# Antibody design review: an archaeal TusA family sulfurtransferase

The target is a TusA family sulfurtransferase from Archaea.

Target sequence: MVEVLDCKGMMCPMPIVQLAKKMRTMKVGDELELLSDDVGSREDVPSWCQRTGNQLVEAKESGGVFSYRIRKLK

Starting antibody Fv, numbered sequentially along each chain: VH: QVQLKESGPGLVAPSQSLSITCTVSGFSLTDYLDNWIRQPPGKGLEWLGMIDSNDKTAYNSALKSRLSITKDNSKSQVFLKMNSLQTDDTARYYCARRVFRYLSTGIGDYWGQGTLVTVSA VL: DIQMTQTTSSLSASLGDRVTISCRASHDIDVFLNWYQQKPDGTLKLLIYYADRLYSGVPSRFSGSGSGTDYSLTISNLEQEDVATYFCQQLDSLPFTFGGGTKLEIK

Predicted starting complex, target first:
């Protein structure tokens, strides 16, 4: 199941805070899609995934909106 | 080299407005966030608010009705305005840049020296 | 608002000591916590971010730990330059509140 976590309009660091909180409720193997219009997420999301041991499956950008598909591995 | 410098009025009468300018160099306000923090003499730090590269702002809810943060990217300046000053608004006011994106994130790794504002009749 | 409490407002230690400064949050802040050093002249620096990550250029004798509501900053092998006031700050929820500070002196 892929749930959408919509963080458009949020300033740094709030998209990452929401991502971390949401991941605590997910099961290993679950995926979510994070949406952000904060350009800083382009560095923050990959770094968060690497630091926490979770997988960034896909990153896309269209019209100033960034979409990250993230799989929980731990 | 990254620098931030606050410039303010020094002494202000109660009920008046405060305007402080943070002049930055060594980075672009189109790429980074700027934060405002204050410290009353002999006391701790209080976060006031921030402005991002897209001019979106967030404020300390206790002060939100009195605060306005704006910037001018072409002049490399960030502006803090606070209305309806009282004596307990006496503090050193700092601007600070946030350079870390990964979760160190709301608060700058570069701080100005701060500017003292005294609110006194 | 999340209240951040540093119960020790002042502490005195000797050169070479190991000291630990505590910080408690009123709510779970999930390691969204920074530590700052304020020198006597008022100059502020970031030391630790994300509770336990050492900021670039900070000596390795500084370390952070904790989770949930309880966090600490440890300074090993205390040096004269470590005379400062230390603040924690949460970044879990707006407003991003600070602890009251812990002043460290060398005796």
């Amino acid at each position: 199941m892929v749930e959408v976590l919509d963080c458009k309009g949020m300033m740094c660091p709030m998209p990452i805070v929401q991502l971390a909180k949401k991941m605590r409720t997910m099961k290993v193997g679950d995926e979510l899609e994070l949406l952000s219009d904060d350009v800083g997420s382009r560095e923050d999301v990959p770094s968060w995934c690497q630091r926490t041991g979770n997988q960034l499956v896909e990153a896309k950008e269209s019209g100033g909106v960034f979409s990250y598909r993230i799989r929980k591995l731990k | 080299q990254v620098q931030l410098k606050e410039s303010g009025p020094g002494l202000v009468a109660p009920s008046q407005s405060l305007s402080i300018t943070c002049t930055v160099s060594g980075f672009s306000l189109t790429d980074y966030l700027d934060n405002w923090i204050r410290q009353p003499p002999g006391k701790g730090l209080e976060w006031l608010g921030m402005i991002d590269s897209n001019d979106k702002t967030a404020y300390n809810s206790a002060l939100k009705s009195r605060l306005s943060i704006t910037k001018d990217n072409s002049k490399s300046q960030v502006f803090l305005k606070m209305n309806s000053l009282q004596t307990d608004d006496t503090a050193r006011y700092y601007c600070a840049r946030r350079v870390f994106r990964y979760l160190s994130t709301g608060i700058g790794d570069y701080w100005g020296q701060g500017t003292l504002v005294t609110v006194s009749a | 608002d999340i209240q951040m409490t540093q119960t020790t407002s002042s502490l005195s230690a000797s050169l070479g000591d190991r000291v630990t400064i505590s910080c408690r949050a009123s709510h779970d802040i999930d390691v969204f916590l920074n530590w700052y050093q304020q020198k006597p002249d008022g100059t502020l620096k970031l030391l630790i971010y994300y509770a336990d990550r050492l900021y670039s250029g900070v000596p390795s004798r500084f370390s952070g730990s904790g989770s949930g509501t309880d966090y600490s900053l440890t300074i090993s092998n205390l040096e004269q330059e470590d005379v400062a006031t230390y603040f924690c700050q949460q970044l879990d929820s707006l407003p991003f509140t600070f602890g009251g500070g812990t002043k460290l002196e060398i005796k």

All structures and binding effects described here were computed, not measured.

## Trial 1

Light-chain Arg53 to Phe replaced a CDR-L2 residue that lay against target Arg51, positive charge beside positive charge. Predicted affinity was essentially unchanged, and the starting design remained the current lead. Phe53 still touched Arg51, but the pose shifted and heavy-chain Tyr102 lost its backbone hydrogen bond to target Asp44, perhaps offsetting any relief from repulsion.

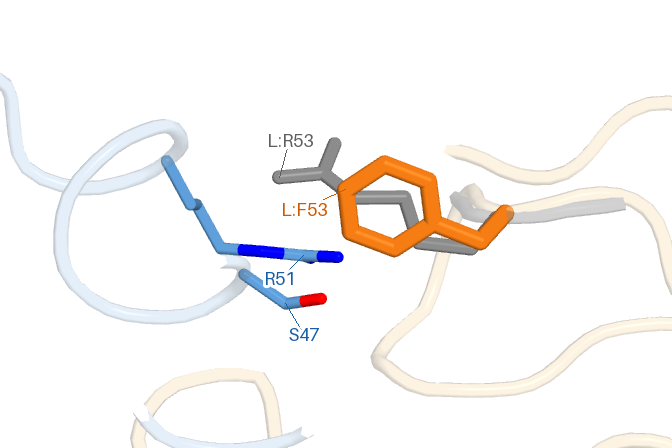
Light-chain Arg53 to Phe near target Ser47 and Arg51, with the old side chain gray, the new one orange and target residues blue. These views use one predicted model apiece and draw its polar contacts as dashes; the discussion ignores those that don't recur across predictions.

## Trial 2

Three heavy-chain replacements came together: Leu33 to Phe, Tyr102 to His and Gly106 to Val. Leu33 grazed target Met11 and Cys12, while Gly106 had no steady contact. Tyr102, in CDR-H3, rested on target Ser47, Trp48 and Arg51, besides bonding to Asp44.

Predicted affinity fell, and the variant was dropped. It could not be placed reliably on the target. The smaller ring at 102 or added bulk at the other positions might have been responsible.

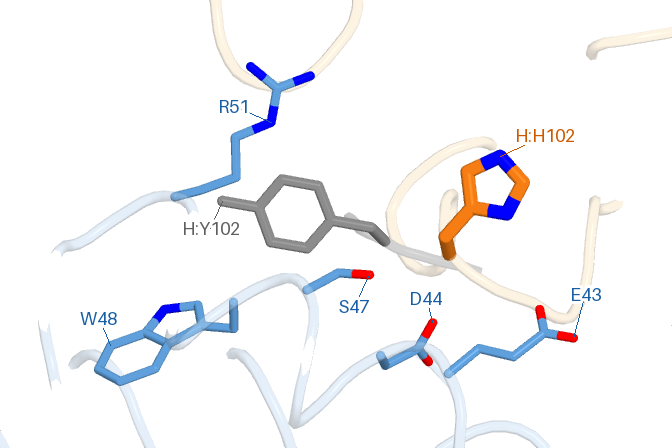
Heavy-chain Tyr102 to His beside target Glu43, Asp44, Ser47, Trp48 and Arg51.

## Trial 3

Heavy-chain Arg101 to Tyr and Leu103 to Val accompanied light-chain Phe32 to Ala. Arg101 lay against target Glu43, Leu103 brushed Ile16, and Phe32, in CDR-L1, covered Val17 and Ala20.

The set lowered predicted affinity and was discarded. No dependable pose emerged. Removing a positive charge near Glu43 and trimming two hydrophobic side chains were both plausible, but inseparable, causes.

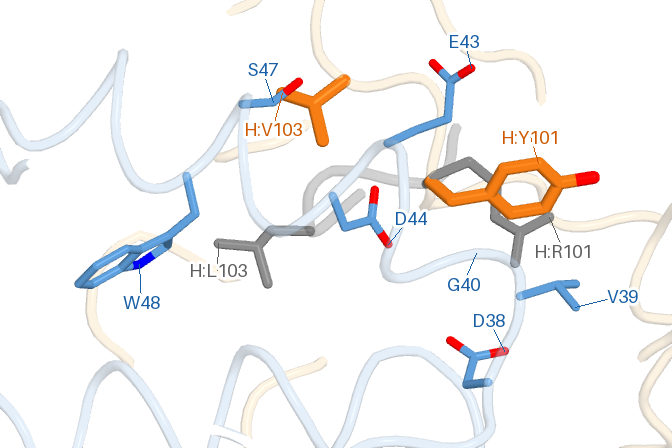
Heavy-chain Arg101 to Tyr and Leu103 to Val near target Val39, Glu43, Asp44 and Trp48.

## Trial 4

Heavy-chain Asp52 to Pro altered a CDR-H2 residue touching target Met11. Predicted affinity fell sharply, so the current lead stood. The binding mode became uncertain. Proline restricts the backbone and lacks an amide hydrogen, so it may have distorted the loop.

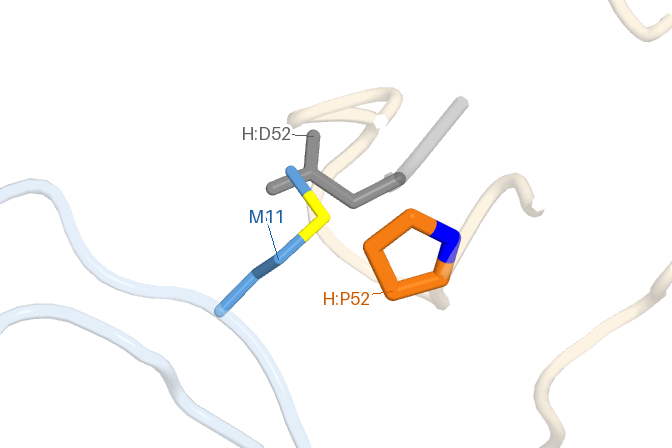
Heavy-chain Asp52 to Pro beside target Met11.

## Trial 5

Light-chain Asp92 to Tyr replaced a CDR-L3 residue that formed a salt bridge with target Lys21. Predicted affinity rose, and this variant became the current lead. Tyr92 lay against both Lys21 and Val17 on the same target helix. An aromatic ring can cover valine and the hydrocarbon stem of lysine, which probably outweighed the lost charge pair.

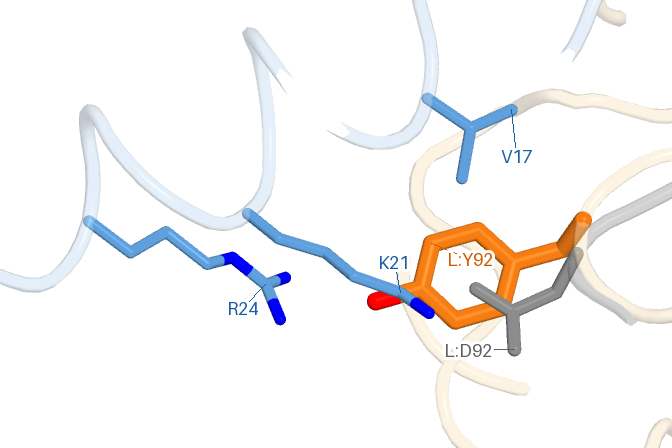
Light-chain Asp92 to Tyr beside target Val17, Lys21 and Arg24.

## Trial 6

The heavy chain received Asp52 to Asn, Thr105 to Ile and Ile107 to Arg. Asp52 touched target Met11, while the two CDR-H3 residues had no steady target contact.

A large rise in predicted affinity made this the current lead, with all three replacements carried forward. Asn52 still touched Met11, and Ile105 and Arg107 made no lasting contact. Elsewhere, heavy-chain Asp31 gained contact with target Val39, and heavy-chain Phe100 with Glu43. Asparagine may have removed an unfavorable charge near target Asp38 while preserving loop shape, or the other replacements may have repositioned CDR-H3. None was tested alone.

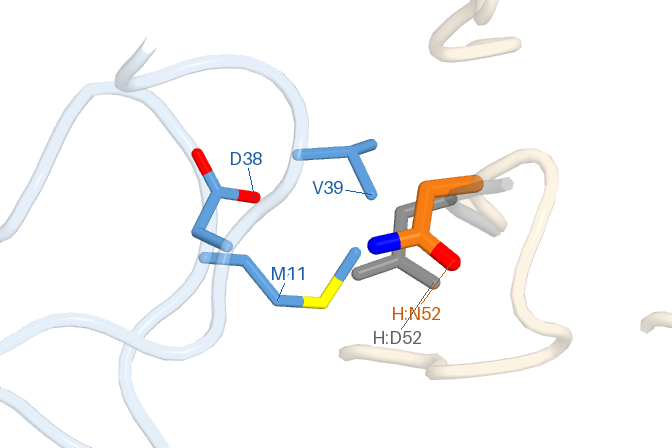
Heavy-chain Asp52 to Asn near target Met11, Asp38 and Val39.

## Trial 7

Heavy-chain Asn54 to Arg was combined with light-chain Val31 to Asp and Leu91 to Glu. Only Leu91 had contact beforehand, lightly touching target Pro13 and Val17.

Predicted affinity fell steeply, and the combination was set aside. Arg54 formed a salt bridge and a hydrogen bond with target Asp37, light-chain Asp31 paired with target Arg51, and Glu91 still grazed Pro13 and Val17. However, heavy-chain Phe100 left target Glu43, and light-chain Arg53 left Arg51. The new charge pairs apparently could not offset those losses or an acid beside nonpolar residues.

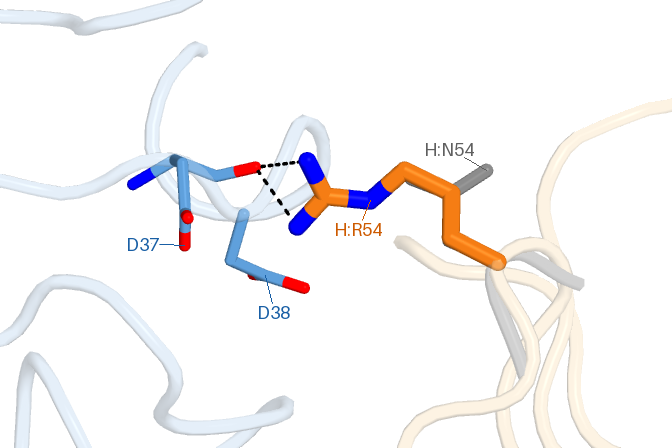
Heavy-chain Asn54 to Arg near target Asp37 and Asp38.

## Trial 8

Heavy-chain Asn54 to Arg was tried alone, at a CDR-H2 position with no steady target contact. Predicted affinity held about level, and the current lead was kept. Arg54 merely brushed target Val39. Its salt bridge to Asp37 did not recur, suggesting that it depended on the accompanying replacements.

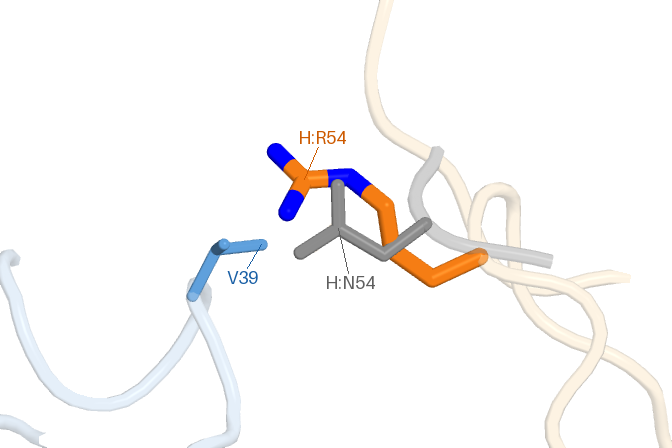
Heavy-chain Asn54 to Arg near target Val39.

## Trial 9

Light-chain Leu91 to Glu was also tried alone, in CDR-L3 at the edge of target Pro13 and Val17. Predicted affinity fell heavily, and leucine was retained. Glu91 kept the same faint contacts, while light-chain Tyr50 gained a backbone hydrogen bond with target Arg51. Shielding a carboxylate from water beside nonpolar residues was probably costly, and this replacement could account for much of the fall in trial 7.

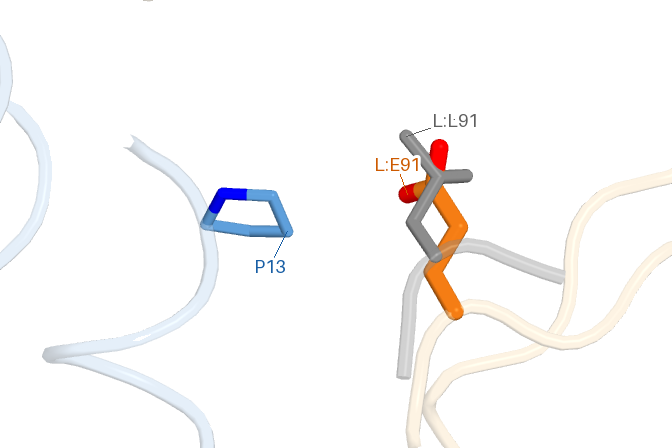
Light-chain Leu91 to Glu beside target Pro13.

## Trial 10

Heavy-chain Gly106 to Ala added a methyl group at a CDR-H3 position without steady target contact. The result was a large fall in predicted affinity, so glycine stayed. Ala106 made no lasting contact either, but heavy-chain Phe100 lost its hold on target Glu43. The loop may need glycine's small size or backbone freedom, which would also fit the result with valine in trial 2.

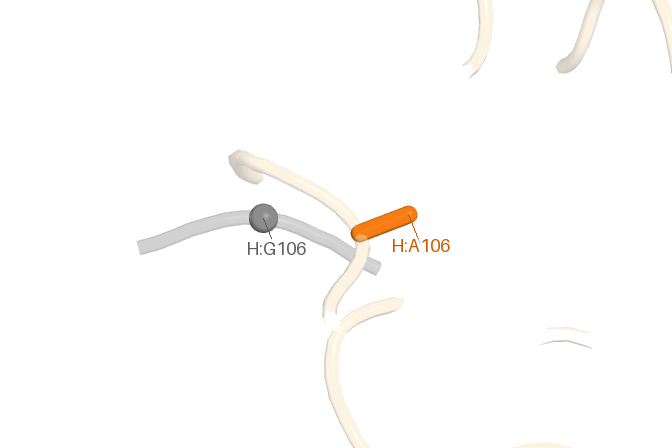
Heavy-chain Gly106 to Ala, with no target residue close enough to be drawn.

## Trial 11

Heavy-chain Leu33 to Lys changed a CDR-H1 residue in slight contact with target Met11 and Cys12. Predicted affinity fell markedly, and lysine was not adopted. Lys33 formed a salt bridge with target Asp38 and touched Val39, but light-chain Asp30 and Arg53 lost their packing against target Arg24 and Arg51, respectively. Reaching the acid may have tilted the antibody at the light chain's expense.

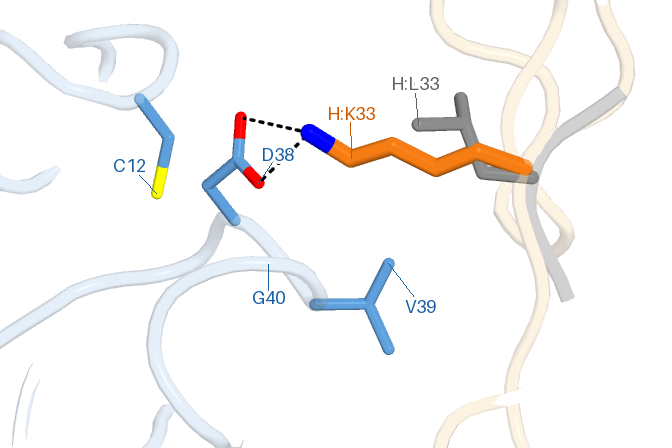
Heavy-chain Leu33 to Lys near target Cys12, Asp38, Val39 and Gly40.

## Trial 12

Light-chain Ser93 to Val replaced a CDR-L3 residue that skimmed target Met14. Predicted affinity fell, leaving the current lead in place. Val93 grazed target Lys21 instead, and heavy-chain Phe100 lost contact with target Glu43. The local contacts did not explain that distant loss.

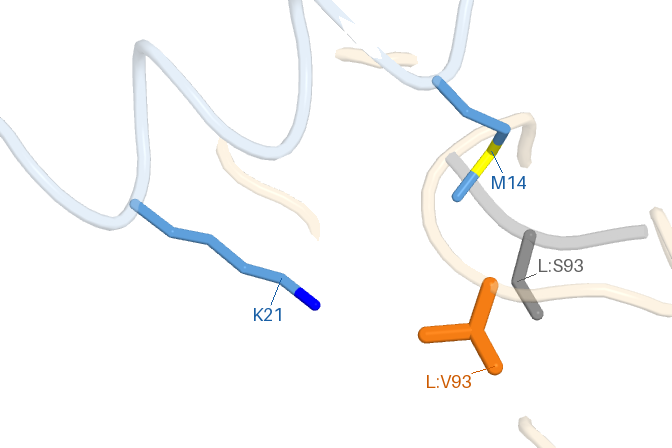
Light-chain Ser93 to Val near target Met14 and Lys21.

## Trial 13

The light chain received Tyr50 to Leu, Leu91 to Val and Tyr92 to Leu. Tyr50 lay against target Arg51, Leu91 brushed Pro13 and Val17, and Tyr92 covered Val17 and Lys21.

Predicted affinity fell a long way, and none of the three was kept. The model found no convincing pose. Smaller aliphatic side chains may have covered these helical surfaces poorly, though no single replacement could be blamed.

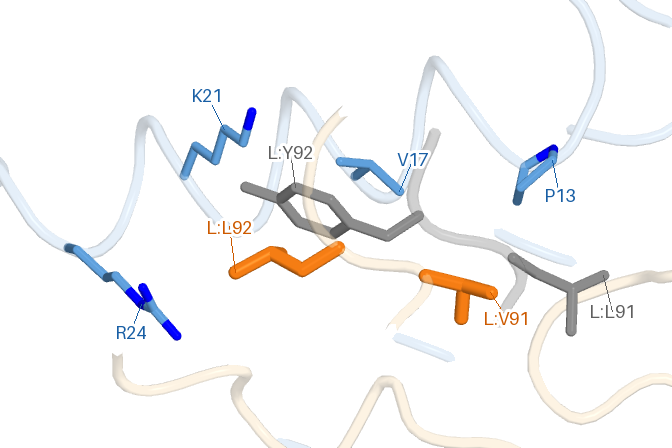
Light-chain Tyr92 to Leu and Leu91 to Val near target Pro13, Val17, Lys21 and Arg24.

## Trial 14

Heavy-chain Lys56 to Ile replaced a CDR-H2 residue that touched target Met11 and formed a salt bridge with Asp37. With isoleucine, predicted affinity fell, so lysine remained. Ile56 kept the Met11 contact but lost the bridge, and light-chain Arg53 stopped packing against target Arg51. Lysine probably suited the site by offering both a nonpolar stem and a charged tip.

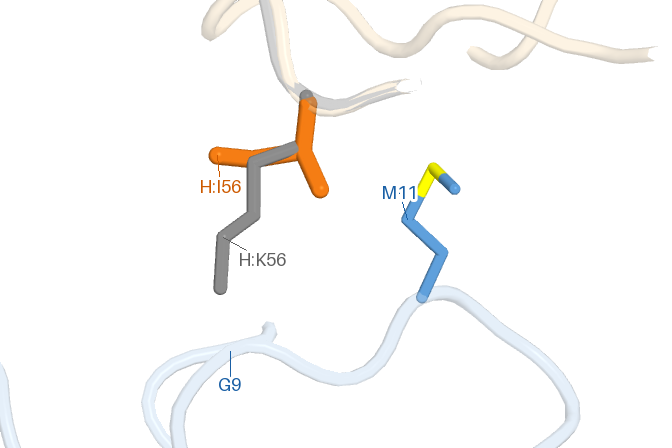
Heavy-chain Lys56 to Ile near target Gly9 and Met11.

## Trial 15

Light-chain Phe32 to Tyr added a hydroxyl to the ring covering target Ile16, Val17 and Ala20. Predicted affinity fell sharply, and the variant was dropped. Its placement on the target was unreliable. This hydrophobic patch may have offered neither room nor a partner for the hydroxyl. Together with the alanine variant in trial 3, this was consistent with a close fit for phenylalanine.

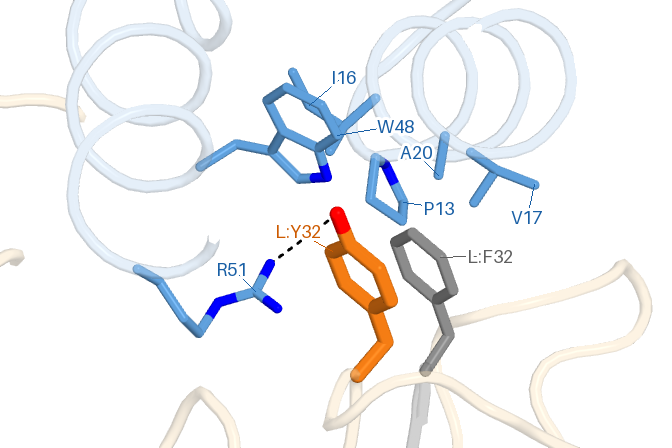
Light-chain Phe32 to Tyr near target Pro13, Ile16, Val17, Ala20, Trp48 and Arg51.

## The final design

The best design came from trial 6, carrying light-chain Asp92 to Tyr and heavy-chain Asp52 to Asn, Thr105 to Ile and Ile107 to Arg. Its predicted affinity was far above the starting design's, and its interface was modelled with confidence.

Final sequence: VH: QVQLKESGPGLVAPSQSLSITCTVSGFSLTDYLDNWIRQPPGKGLEWLGMINSNDKTAYNSALKSRLSITKDNSKSQVFLKMNSLQTDDTARYYCARRVFRYLSIGRGDYWGQGTLVTVSA VL: DIQMTQTTSSLSASLGDRVTISCRASHDIDVFLNWYQQKPDGTLKLLIYYADRLYSGVPSRFSGSGSGTDYSLTISNLEQEDVATYFCQQLYSLPFTFGGGTKLEIK

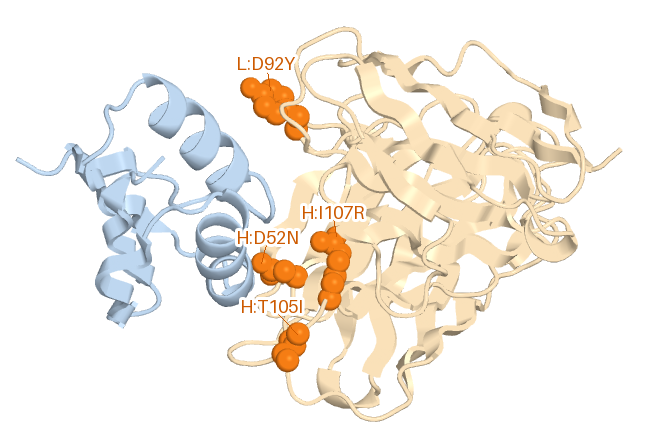
The final complex, with the target pale blue, the antibody pale orange and the side chains that differ from the start as orange spheres.

## What the target wants from a binder

The predictions favored aromatic cover over the target's hydrophobic surface: light-chain Phe32 on Ile16, Val17 and Ala20, and light-chain Tyr92 on Val17 and Lys21. Light-chain Phe96, never varied, covered target Pro13 and Met14. Around target Met11, the favored arrangement was heavy-chain Met50, neutral Asn52 and Lys56, whose positive charge also reached target Asp37.

At the edges, light-chain Asp28 and Asp30 supplied acids for target Arg24, and light-chain Tyr50 and Arg53 lay against target Arg51. Heavy-chain Asp31 touched target Val39, and heavy-chain Phe100 rested on Gly40 and Glu43, with the Glu43 contact disappearing in several variants of lower predicted affinity.

The predictions disfavored an acid at light-chain 91, tyrosine at light-chain 32 and valine at light-chain 93, as well as proline at heavy-chain 52, lysine at heavy-chain 33, isoleucine at heavy-chain 56 and even alanine at heavy-chain 106. New salt bridges did not raise predicted affinity when they came with the loss of established contacts.